# Notebook: redesigning a nanobody against flavin prenyltransferase UbiX

The target is flavin prenyltransferase UbiX from Bacillota, with this sequence: MKKRLIVGVSGASGAPLALKLLKELKKVADVESHLVITHGGELTIEEECGMSLNQFCSYADVCYNNNNIGATLASGTYKTLGMVVCPCSMKTVAGIAHGYSDNLLLRAADVALKEQRKLVLVTRESPLSKIHLDNMAYLAGIPNVFIMPPVISYYSQPKTLADVEQQIVGRILDRFDIDAGLKRWNPHG

The binder is a nanobody, numbered like the target by simple position along the chain, and it started as: QVQLQESGGGLVQAGGSLRLSCAASGSLSIFGVVGWYRQAPGKQRELVAVIIDIYIDYADSVKGRFTISRDNAKNTVYLQMDSLRPEDTAVYYCNAKRRGLNRPEYWGQGTQVTVSS

Co-folded model of the target and the binder:
């Protein structure tokens, strides 16, 4: 009776965050990762992680073709914990906000919205335009949608890029109540 | 209710060009997504080109040959089709979507494009 988490990867800087997330999910025995990658996401994975798409997909339990709109993830009866898009490009934000769902990643996000499941968008862009902000504001107004840019927090005094990545991935996992044994920043209780 | 009407289809020789127009009966500016789809005999309707906000996507089969544009002042969406091939033969449909509960969506009636070799 494994719980399913959909992991989407789109074409924004931050593919190493998705890799870290998949590695941490592998450690959780009762959670199964279901991976969908856009073409833009494939390019950033190769560039930033220095690995082939096949190598990256091996960190997921199930990997889907983004062009397969008929996959099980497109059905509301296929139960999941919800979806995280990490990283989430502003193009993907726009597609979700405007109901454009003509690939599997976008269809799965639309299903999460319709089924009122958690949808976490790890939005990466700087600077942000008014168009970007308007789309994110629209989505933030929908119940169970979390706009979670990968913002650095210095309160935990991170010393390495890995410390920052752990902090961000831990926050993502917390949205789904997934305990991967990561250290938590908790100096204030 | 906004209605969409395509025009500009017809018979053209391979290698030729056509420009499709999709006229909206009301303001086009309320639509965040506008696009063109096509359906060849015996096949499912497929995406050709779409504008999502400021972003444009094309089907791989038409990339570099087709250009989508919109003119909100004229309430019209265009599809410029260059270097046409017989496999581009289909009924072409205009589509538009807006935000809202149930994400309202509108389709045109279609216009036939036939590319002869």
């Amino acid at each position: 009776m494994k719980k399913r988490l959909i992991v989407g990867v789109s074409g924004a800087s931050g593919a190493p965050l998705a890799l870290k997330l998949l590695k941490e999910l592998k450690k959780v025995a009762d959670v199964e990762s279901h991976l969908v990658i856009t073409h833009g996401g494939e390019l950033t994975i190769e560039e930033e992680c220095g690995m082939s798409l096949n190598q990256f997909c091996s960190y997921a339990d199930v990997c889907y073709n983004n062009n397969n709109i008929g996959a099980t993830l497109a059905s509301g009866t296929y139960k999941t914990l919800g979806m995280v898009v990490c990283p989430c490009s502003m193009k993907t934000v726009a597609g979700i906000a405007h109901g454009y769902s003509d690939n599997l990643l976008l269809r799965a996000a639309d299903v999460a919205l319709k089924e009122q499941r958690k949808l976490v968008l790890v939005t990466r862009e700087s600077p942000l335009s008014k168009i970007h902000l308007d789309n994110m504001a629209y989505l933030a107004g929908i119940p169970n949608v979390f706009i979670m840019p990968p913002v650095i927090s210095y309160y935990s005094q991170p010393k390495t890029l890995a410390d920052v990545e752990q902090q961000i991935v831990g926050r993502i996992l917390d949205r789904f109540d997934i305990d991967a044994g990561l250290k938590r920043w908790n100096p204030h209780g | 209710q906004v209605q969409l009407q395509e025009s500009g289809g017809g018979l053209v020789q391979a290698g030729g060009s056509l420009r499709l127009s999709c006229a909206a009966s009301g303001s086009l500016s309320i639509f965040g997504v506008v696009g063109w789809y096509r359906q060849a005999p015996g096949k499912q309707r497929e995406l050709v080109a779409v504008i999502i906000d400021i972003y444009i996507d094309y089907a791989d089969s038409v990339k570099g040959r087709f250009t989508i544009s919109r003119d909100n002042a004229k309430n019209t969406v265009y599809l410029q089709m260059d270097s046409l091939r017989p496999e581009d033969t289909a009924v072409y449909y205009c589509n538009a979507k807006r935000r809202g509960l149930n994400r309202p969506e509108y389709w045109g009636q279609g216009t036939q494009v036939t590319v002869s070799s």

Every structure and every outcome below was computed by a model, and none was measured in the laboratory.

## Y55V

Carrying Y55V, the binder was probably a much weaker one than the starting design, which remained the best design so far. Residue 55 sits in CDR2, the second of the nanobody's three binding loops. In the starting design, the binder's Y55 lay against M90, K91 and A94 on a helix of the target. With V55 the model could not settle on a reliable placement, so there were no new contacts to read. A likely reason for the drop is that valine is smaller and has no aromatic ring to cover that helical patch.

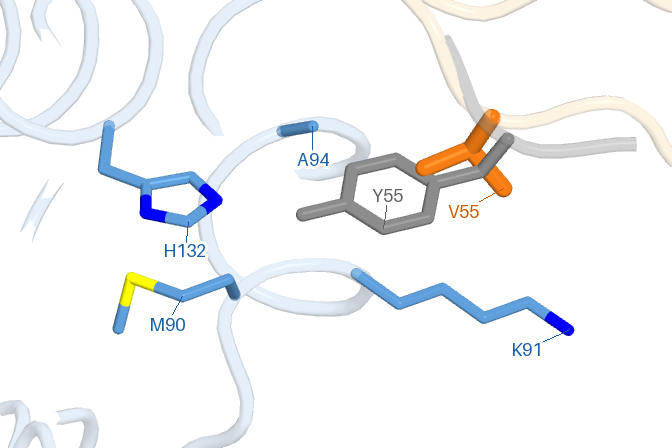
Close-up of Y55V, with the old side chain in gray, the new one in orange and the target's M90, K91, A94 and H132 in blue. Only one of the repeated predictions is pictured each time, with dashes for its possible hydrogen bonds; only those that persist from model to model count as bonds in the text.

## D57Y

There was reason to expect that D57Y made binding to the target much weaker. The best design so far therefore kept D57. This residue is also in CDR2, two positions after Y55, and its negatively charged side chain formed a salt bridge with the target's positively charged K91. The model gave no trustworthy position for Y57. Tyrosine is neutral at ordinary pH, so the mutation presumably cost the binder its charge pairing with K91.

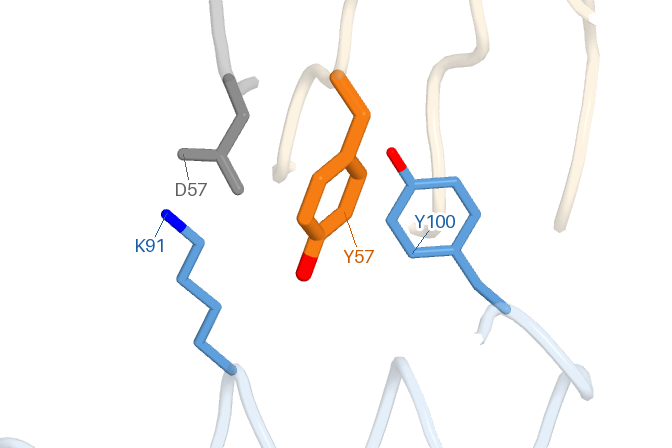
Close-up of D57Y, with the target's K91 and Y100.

## Y55D/D57E

Consider Y55D/D57E, a double mutation in CDR2. Relative to the best design so far, its predicted affinity for the target was greatly lowered, and neither mutation was kept. Before the change, Y55 covered M90, K91 and A94 while D57 paired with K91. Afterwards the model was unsure where either new side chain went. Glutamate keeps the negative charge of aspartate, whereas aspartate at 55 gives up the tyrosine ring. That makes the loss of Y55 the likelier source of trouble, although this pair alone cannot prove it.

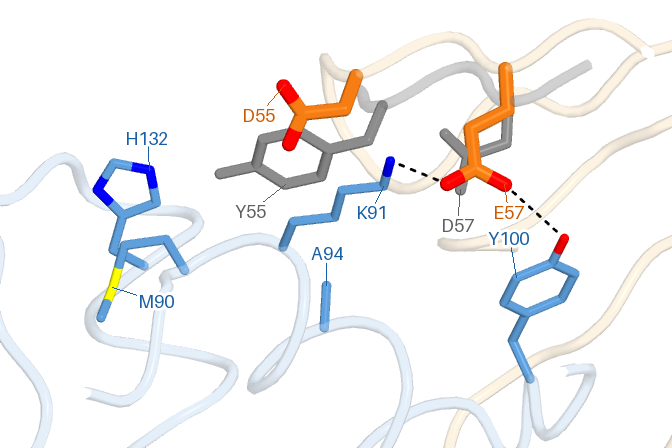
Close-up of Y55D/D57E, with the target's M90, K91, A94, Y100 and H132.

## I52T/D53F

The modelled grip of the I52T/D53F variant on the target loosened severely, so the best design so far still had I52 and D53. Both are CDR2 residues. I52 nestled against the target's A94 and Y100, while D53 hydrogen-bonded to H98 and N135 and also touched H98. No dependable placement emerged for T52 or F53. One plausible contribution is that phenylalanine's side chain cannot form the hydrogen bonds that D53 made. Because the two mutations came together, their separate costs stayed unknown.

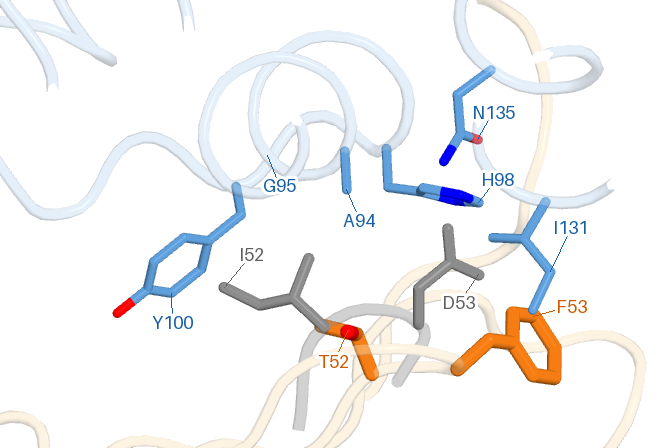
Close-up of I52T/D53F laid onto the earlier design's pose, with the target's A94, G95, H98, Y100, I131 and N135.

## V33I

The V33I variant's predicted affinity for the target increased, and I33 was carried forward in a new best design so far. Residue 33 is in CDR1, the first binding loop. V33 had rested on the target's H98 and Y100; in this model I33 rested on H98.

Other binder residues shifted too. D53 now touched I131, the backbone of G100 hydrogen-bonded to H98, and L101 lay against A97. In exchange, Y37 lost its hydrogen bond to D102, and R99 lost both its hydrogen bond to H98 and its contact with Y138. Isoleucine is a slightly larger greasy side chain than valine, but with gains and losses on both sides, the contacts do not single out a cause.

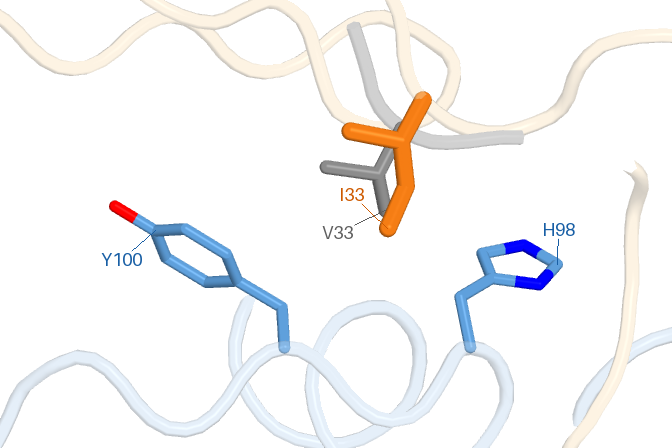
Close-up of V33I, with the target's H98 and Y100.

## L101K

After L101K, the binder was expected to show a loss in affinity relative to the best design so far, which kept L101. This position is in CDR3, the third binding loop. L101 had packed against the target's A97 and Y138, and its backbone hydrogen-bonded to Y138. K101 kept only a faint contact with Y138.

Some contacts appeared elsewhere: I52 reached H98, D57 hydrogen-bonded to Y100, and R103 hydrogen-bonded to the backbone of H98. The backbone hydrogen bond from G100 to H98 disappeared. The probable problem is that a charged lysine is a poor substitute for a greasy leucine beside A97 and Y138.

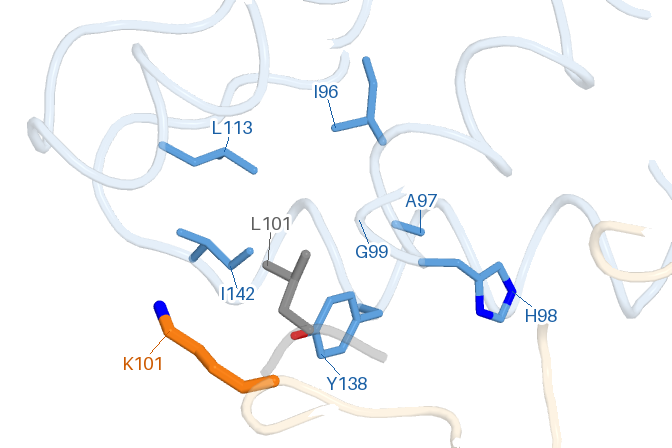
Close-up of L101K, with the target's I96, A97, H98, G99, L113, Y138 and I142.

## I52F

Carrying I52F, the binder was probably a weaker one than the best design so far, so I52 stayed. This CDR2 residue had been in contact with the target's A94 and Y100. F52 touched more of the surface: K91, A94, G95 and Y100.

The neighbours fared less well. D53 lost its hydrogen bond to H98 and its contact with I131, and Y55 lost a hydrogen bond to H132. I33 did gain a contact with G99, D53 one with A94, and I54 one with I131. The larger phenylalanine may have bought its own contacts by disturbing better ones nearby.

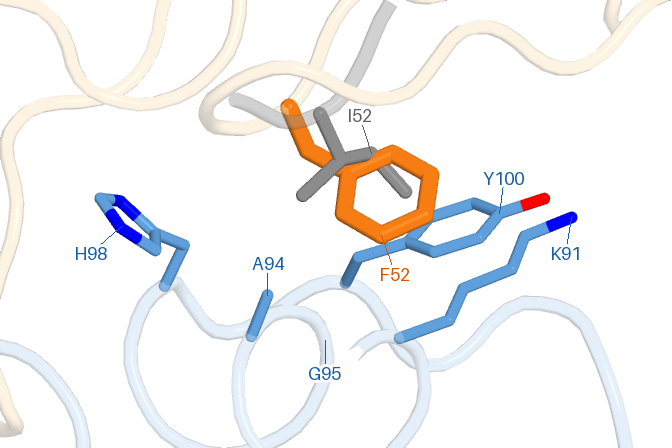
Close-up of I52F, with the target's K91, A94, G95, H98 and Y100.

## Y55R

There was reason to expect that Y55R made binding to the target much weaker, and Y55 was retained. In the best design so far, this CDR2 tyrosine covered the target's M90, K91 and A94 and also hydrogen-bonded to H132. The model offered no credible position for R55. Arginine is long and can form hydrogen bonds, but like the valine and aspartate tried here before, it lacks an aromatic ring, which may be what this patch needs.

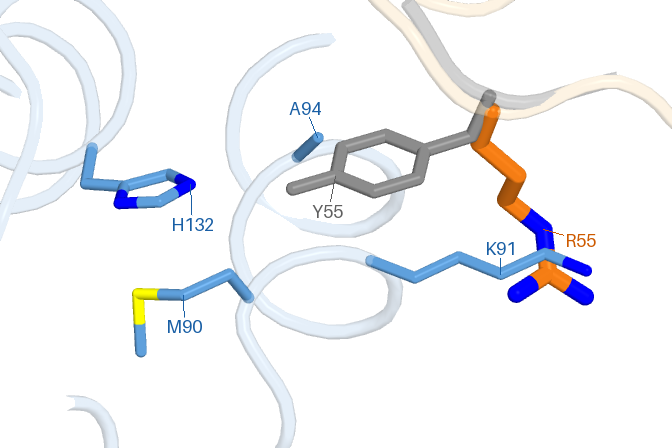
Close-up of Y55R laid onto the earlier design's pose, with the target's M90, K91, A94 and H132.

## R99K/G100Y

Consider R99K/G100Y, two neighbouring mutations in CDR3. Relative to the best design so far, the predicted affinity of this binder for the target was raised, and both mutations were carried forward. K99 still lay on the target's H98, just as R99 had. G100 had offered only a backbone hydrogen bond to H98. Y100 kept that bond, packed on A97, H98 and Y138, and added a hydrogen bond to N135. The backbone of L101 also formed a hydrogen bond with that of A97.

Glycine has no side chain, so the new tyrosine probably supplied most of the added contact. Still, the two mutations arrived together, and the gain cannot be assigned to either one.

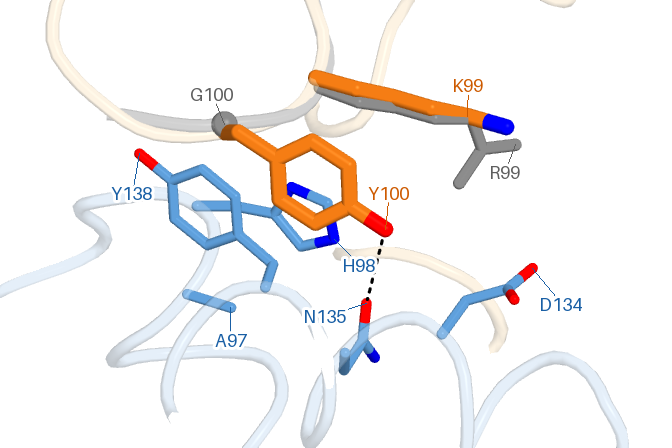
Close-up of R99K/G100Y, with the target's A97, H98, D134, N135 and Y138.

## D53V/Y100L

The modelled grip of the D53V/Y100L variant on the target loosened severely, and the best design so far kept D53 and Y100. From CDR2, D53 had hydrogen-bonded to the target's N135 and touched H98 and I131. From CDR3, the side chain of Y100 had hydrogen-bonded to N135 as well, while packing on A97, H98 and Y138. The model could not place V53 or L100 with any assurance. Neither valine nor leucine has a side chain able to hydrogen-bond, so both links to N135 were probably forfeited. Which loss mattered more is unresolved.

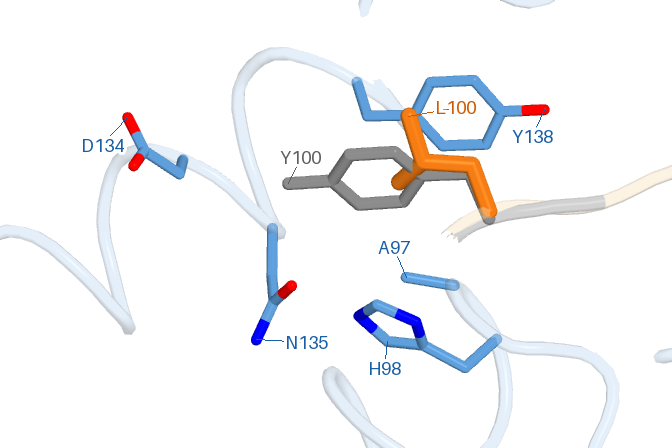
Close-up of Y100L from this double mutant, with the target's A97, H98, D134, N135 and Y138.

## Y100R

The Y100R variant's predicted affinity for the target was maintained, roughly level with the best design so far, which kept Y100. In this CDR3 position, R100 retained the backbone hydrogen bond to the target's H98, the side-chain hydrogen bond to N135 and the contact with Y138. It added a hydrogen bond to the backbone of D134 but gave up packing on A97 and H98. The backbone hydrogen bond between L101 and A97 was also lost. Arginine is long and polar, so its hydrogen bonding may have made up for the missing tyrosine ring.

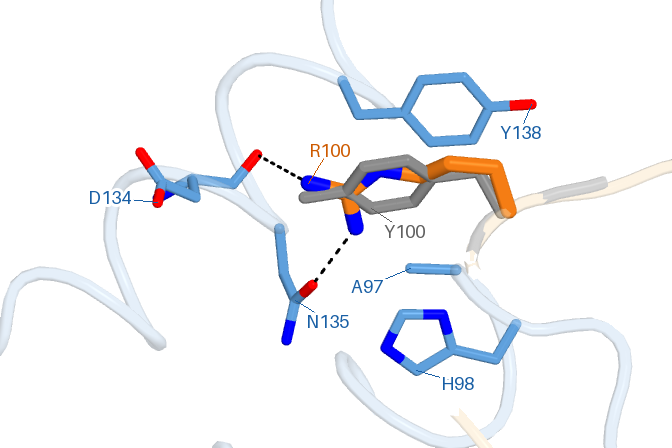
Close-up of Y100R, with the target's A97, H98, D134, N135 and Y138.

## Y55V/K97L

After Y55V/K97L, the binder was expected to show a large loss in affinity relative to the best design so far, so Y55 and K97 both stayed. Y55, in CDR2, covered the target's M90, K91 and A94 and hydrogen-bonded to H132. K97, in CDR3, hydrogen-bonded to the backbone of H98. Neither replacement received a reliable position. Y55V alone had already been predicted to be very costly in the starting design, and it probably accounts for much of the damage here. What K97L added cannot be told.

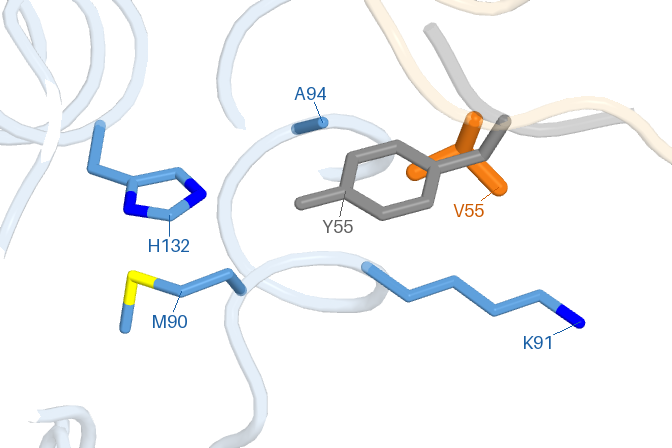
Close-up of Y55V from this double mutant, with the target's M90, K91, A94 and H132.

## I33S/D57G

Carrying I33S/D57G, the binder was probably a much weaker one than the best design so far, and neither mutation was kept. I33, in CDR1, had rested on the target's H98 and Y100, while D57, in CDR2, had its salt bridge with K91. Neither S33 nor G57 held a lasting contact with the target. Y37 gained a hydrogen bond to D102 and Y100 touched N135, but K97 lost its hydrogen bond to the backbone of H98. Glycine certainly cannot pair with K91, so lost charge is one likely factor. The share due to serine is unknown.

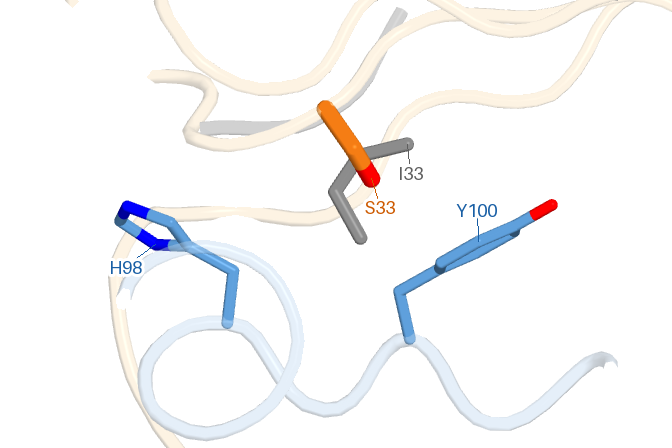
Close-up of I33S from this double mutant, with the target's H98 and Y100.

## Y55Q

There was reason to expect that Y55Q made binding to the target much weaker. Y55 remained in the best design so far, covering the target's M90, K91 and A94 and hydrogen-bonding to H132. The model again failed to place the replacement convincingly. Glutamine's side chain can hydrogen-bond but has no ring, which suggests that polarity alone cannot stand in for tyrosine here.

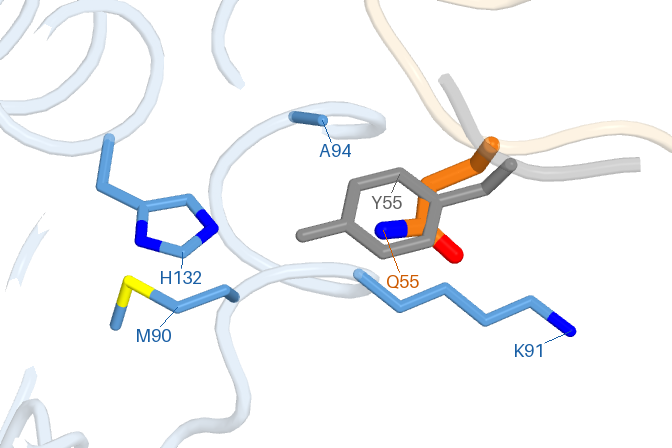
Close-up of Y55Q, with the target's M90, K91, A94 and H132.

## K97S/Y100Q

Consider K97S/Y100Q, a pair of CDR3 mutations. Relative to the best design so far, the predicted affinity of this binder for the target was greatly lowered, so K97 and Y100 stayed. K97 had hydrogen-bonded to the backbone of the target's H98; S97 found no stable partner. Y100 had packed on A97, H98 and Y138 and hydrogen-bonded to H98 and N135, whereas Q100 only grazed A97 and Y138.

L101 also lost its packing and its backbone hydrogen bond at A97. New contacts from I52 to H98 and from L101 to I142 did not compensate. Serine is much shorter than lysine, which probably explains the lost reach to H98, but the pair does not show which mutation cost more.

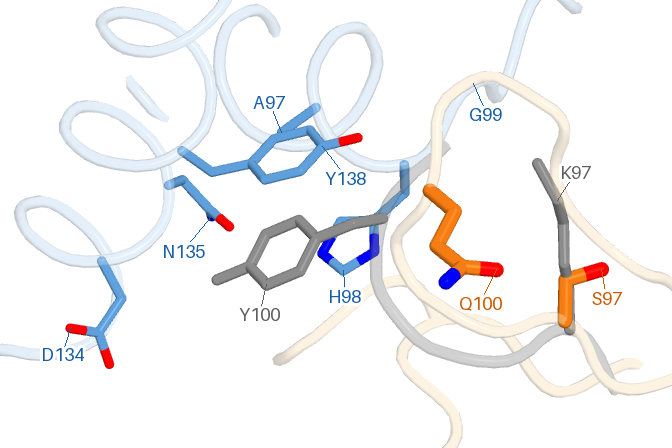
Close-up of K97S/Y100Q, with the target's A97, H98, G99, D134, N135 and Y138.

## I33V

The modelled grip of the I33V variant on the target neither tightened nor loosened appreciably. The best design so far kept I33. This mutation restored the starting residue in CDR1, now alongside K99 and Y100. I33 had touched the target's H98 and Y100, and V33 touched only Y100. Both side chains are greasy and similar in size, which may be why either was tolerated. The contacts do not explain why the opposite swap had helped in the earlier design.

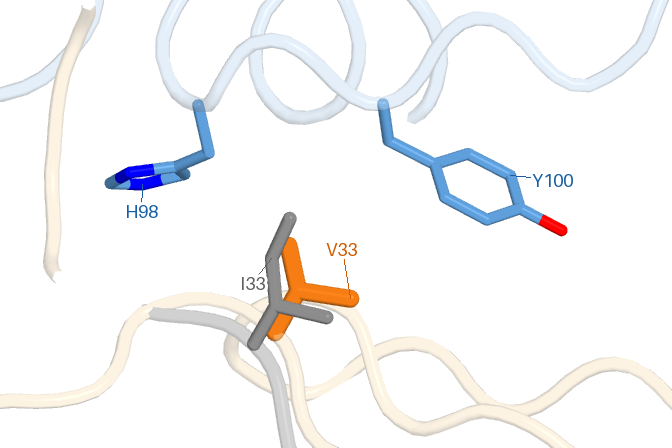
Close-up of I33V, with the target's H98 and Y100.

## Y100R/L101V

The Y100R/L101V variant's predicted affinity for the target decreased sharply, and the best design so far kept Y100 and L101. In CDR3, R100 still hydrogen-bonded to the target's N135 and touched Y138, but its backbone hydrogen bond to H98 was gone. L101 had packed on A97 and Y138 with backbone hydrogen bonds to both; V101 made only weak contacts around I96 to G99 and Y138. K97 lost its hydrogen bond to the backbone of H98 as well.

Y100R alone had been level with the same parent, so suspicion falls on the shorter valine at 101, or on the combination.

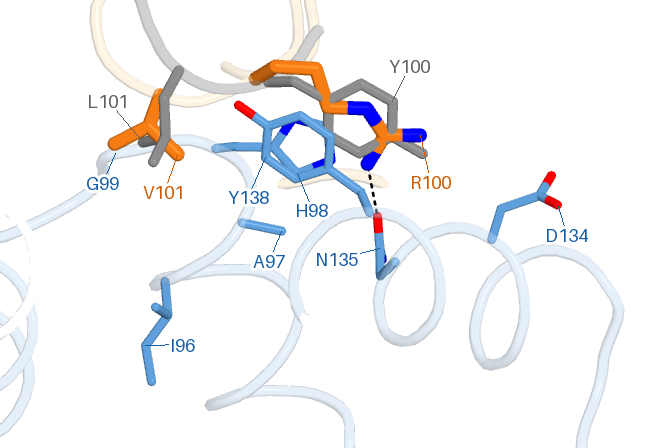
Close-up of Y100R/L101V, with the target's I96, A97, H98, G99, D134, N135 and Y138.

## G32A

After G32A, the binder was expected to show a gain in affinity over the best design so far, and A32 was carried forward. Residue 32 is in CDR1, beside I33. G32 had scarcely met the target's H98, while A32 packed against it. Y100 and L101 both lost their contacts with A97, so the change was not free. Alanine's added methyl group probably gave H98 a little more surface to rest on.

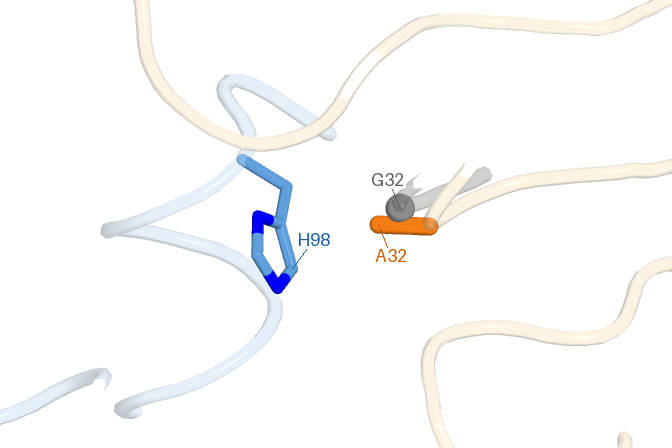
Close-up of G32A, with the target's H98.

## The final design

The overall best design was the one with G32A, V33I, R99K and G100Y, and it was predicted to bind far more strongly than the starting design: QVQLQESGGGLVQAGGSLRLSCAASGSLSIFAIVGWYRQAPGKQRELVAVIIDIYIDYADSVKGRFTISRDNAKNTVYLQMDSLRPEDTAVYYCNAKRKYLNRPEYWGQGTQVTVSS

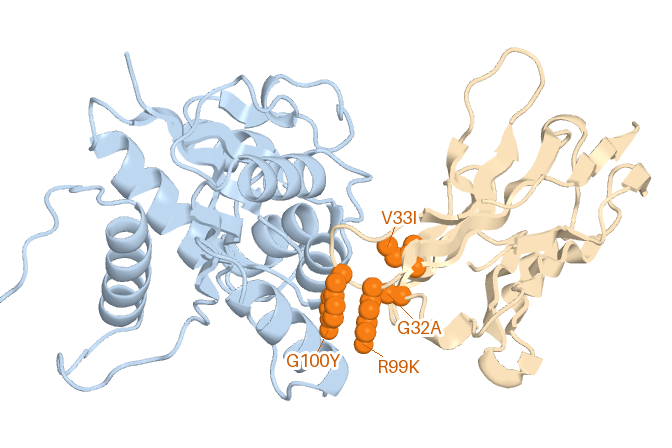
The whole final complex, with the target in pale blue, the binder in pale orange and the side chains that differ from the start as orange spheres.

## What this target wants from a binder

The predictions favor a binder that covers the target's helix from M90 to H98 and reaches across to Y100, N135 and Y138.

In CDR2, they favor tyrosine at 55, over M90, K91 and A94. Valine, aspartate, arginine and glutamine all came with large predicted losses, though aspartate was tried only alongside D57E. Position 57 calls for a negative charge facing K91: tyrosine failed alone, and glycine failed in a pair. Glutamate there was never tested by itself. Isoleucine suits 52, against A94 and Y100, and the bulkier phenylalanine was predicted to be worse. Aspartate at 53 is worth keeping for its hydrogen bonds to H98 and N135, although it was changed only in pairs.

In CDR1, position 33 wants a greasy side chain, either isoleucine or valine. Serine there fared badly, but only together with D57G. A small alanine at 32 adds contact with H98.

In CDR3, leucine at 101 suits Y138. Lysine was predicted to be worse there, and valine is suspect from one double mutant. Position 100 accepts tyrosine or arginine, both able to hydrogen-bond to N135; leucine and glutamine appeared only in pairs that did poorly. Lysine at 97 reaches the backbone of H98 and is best left alone, again on evidence from pairs only.

Above all, the predictions advise against removing the ring at 55 or the negative charge at 57, and against putting a charge in place of the leucine at 101.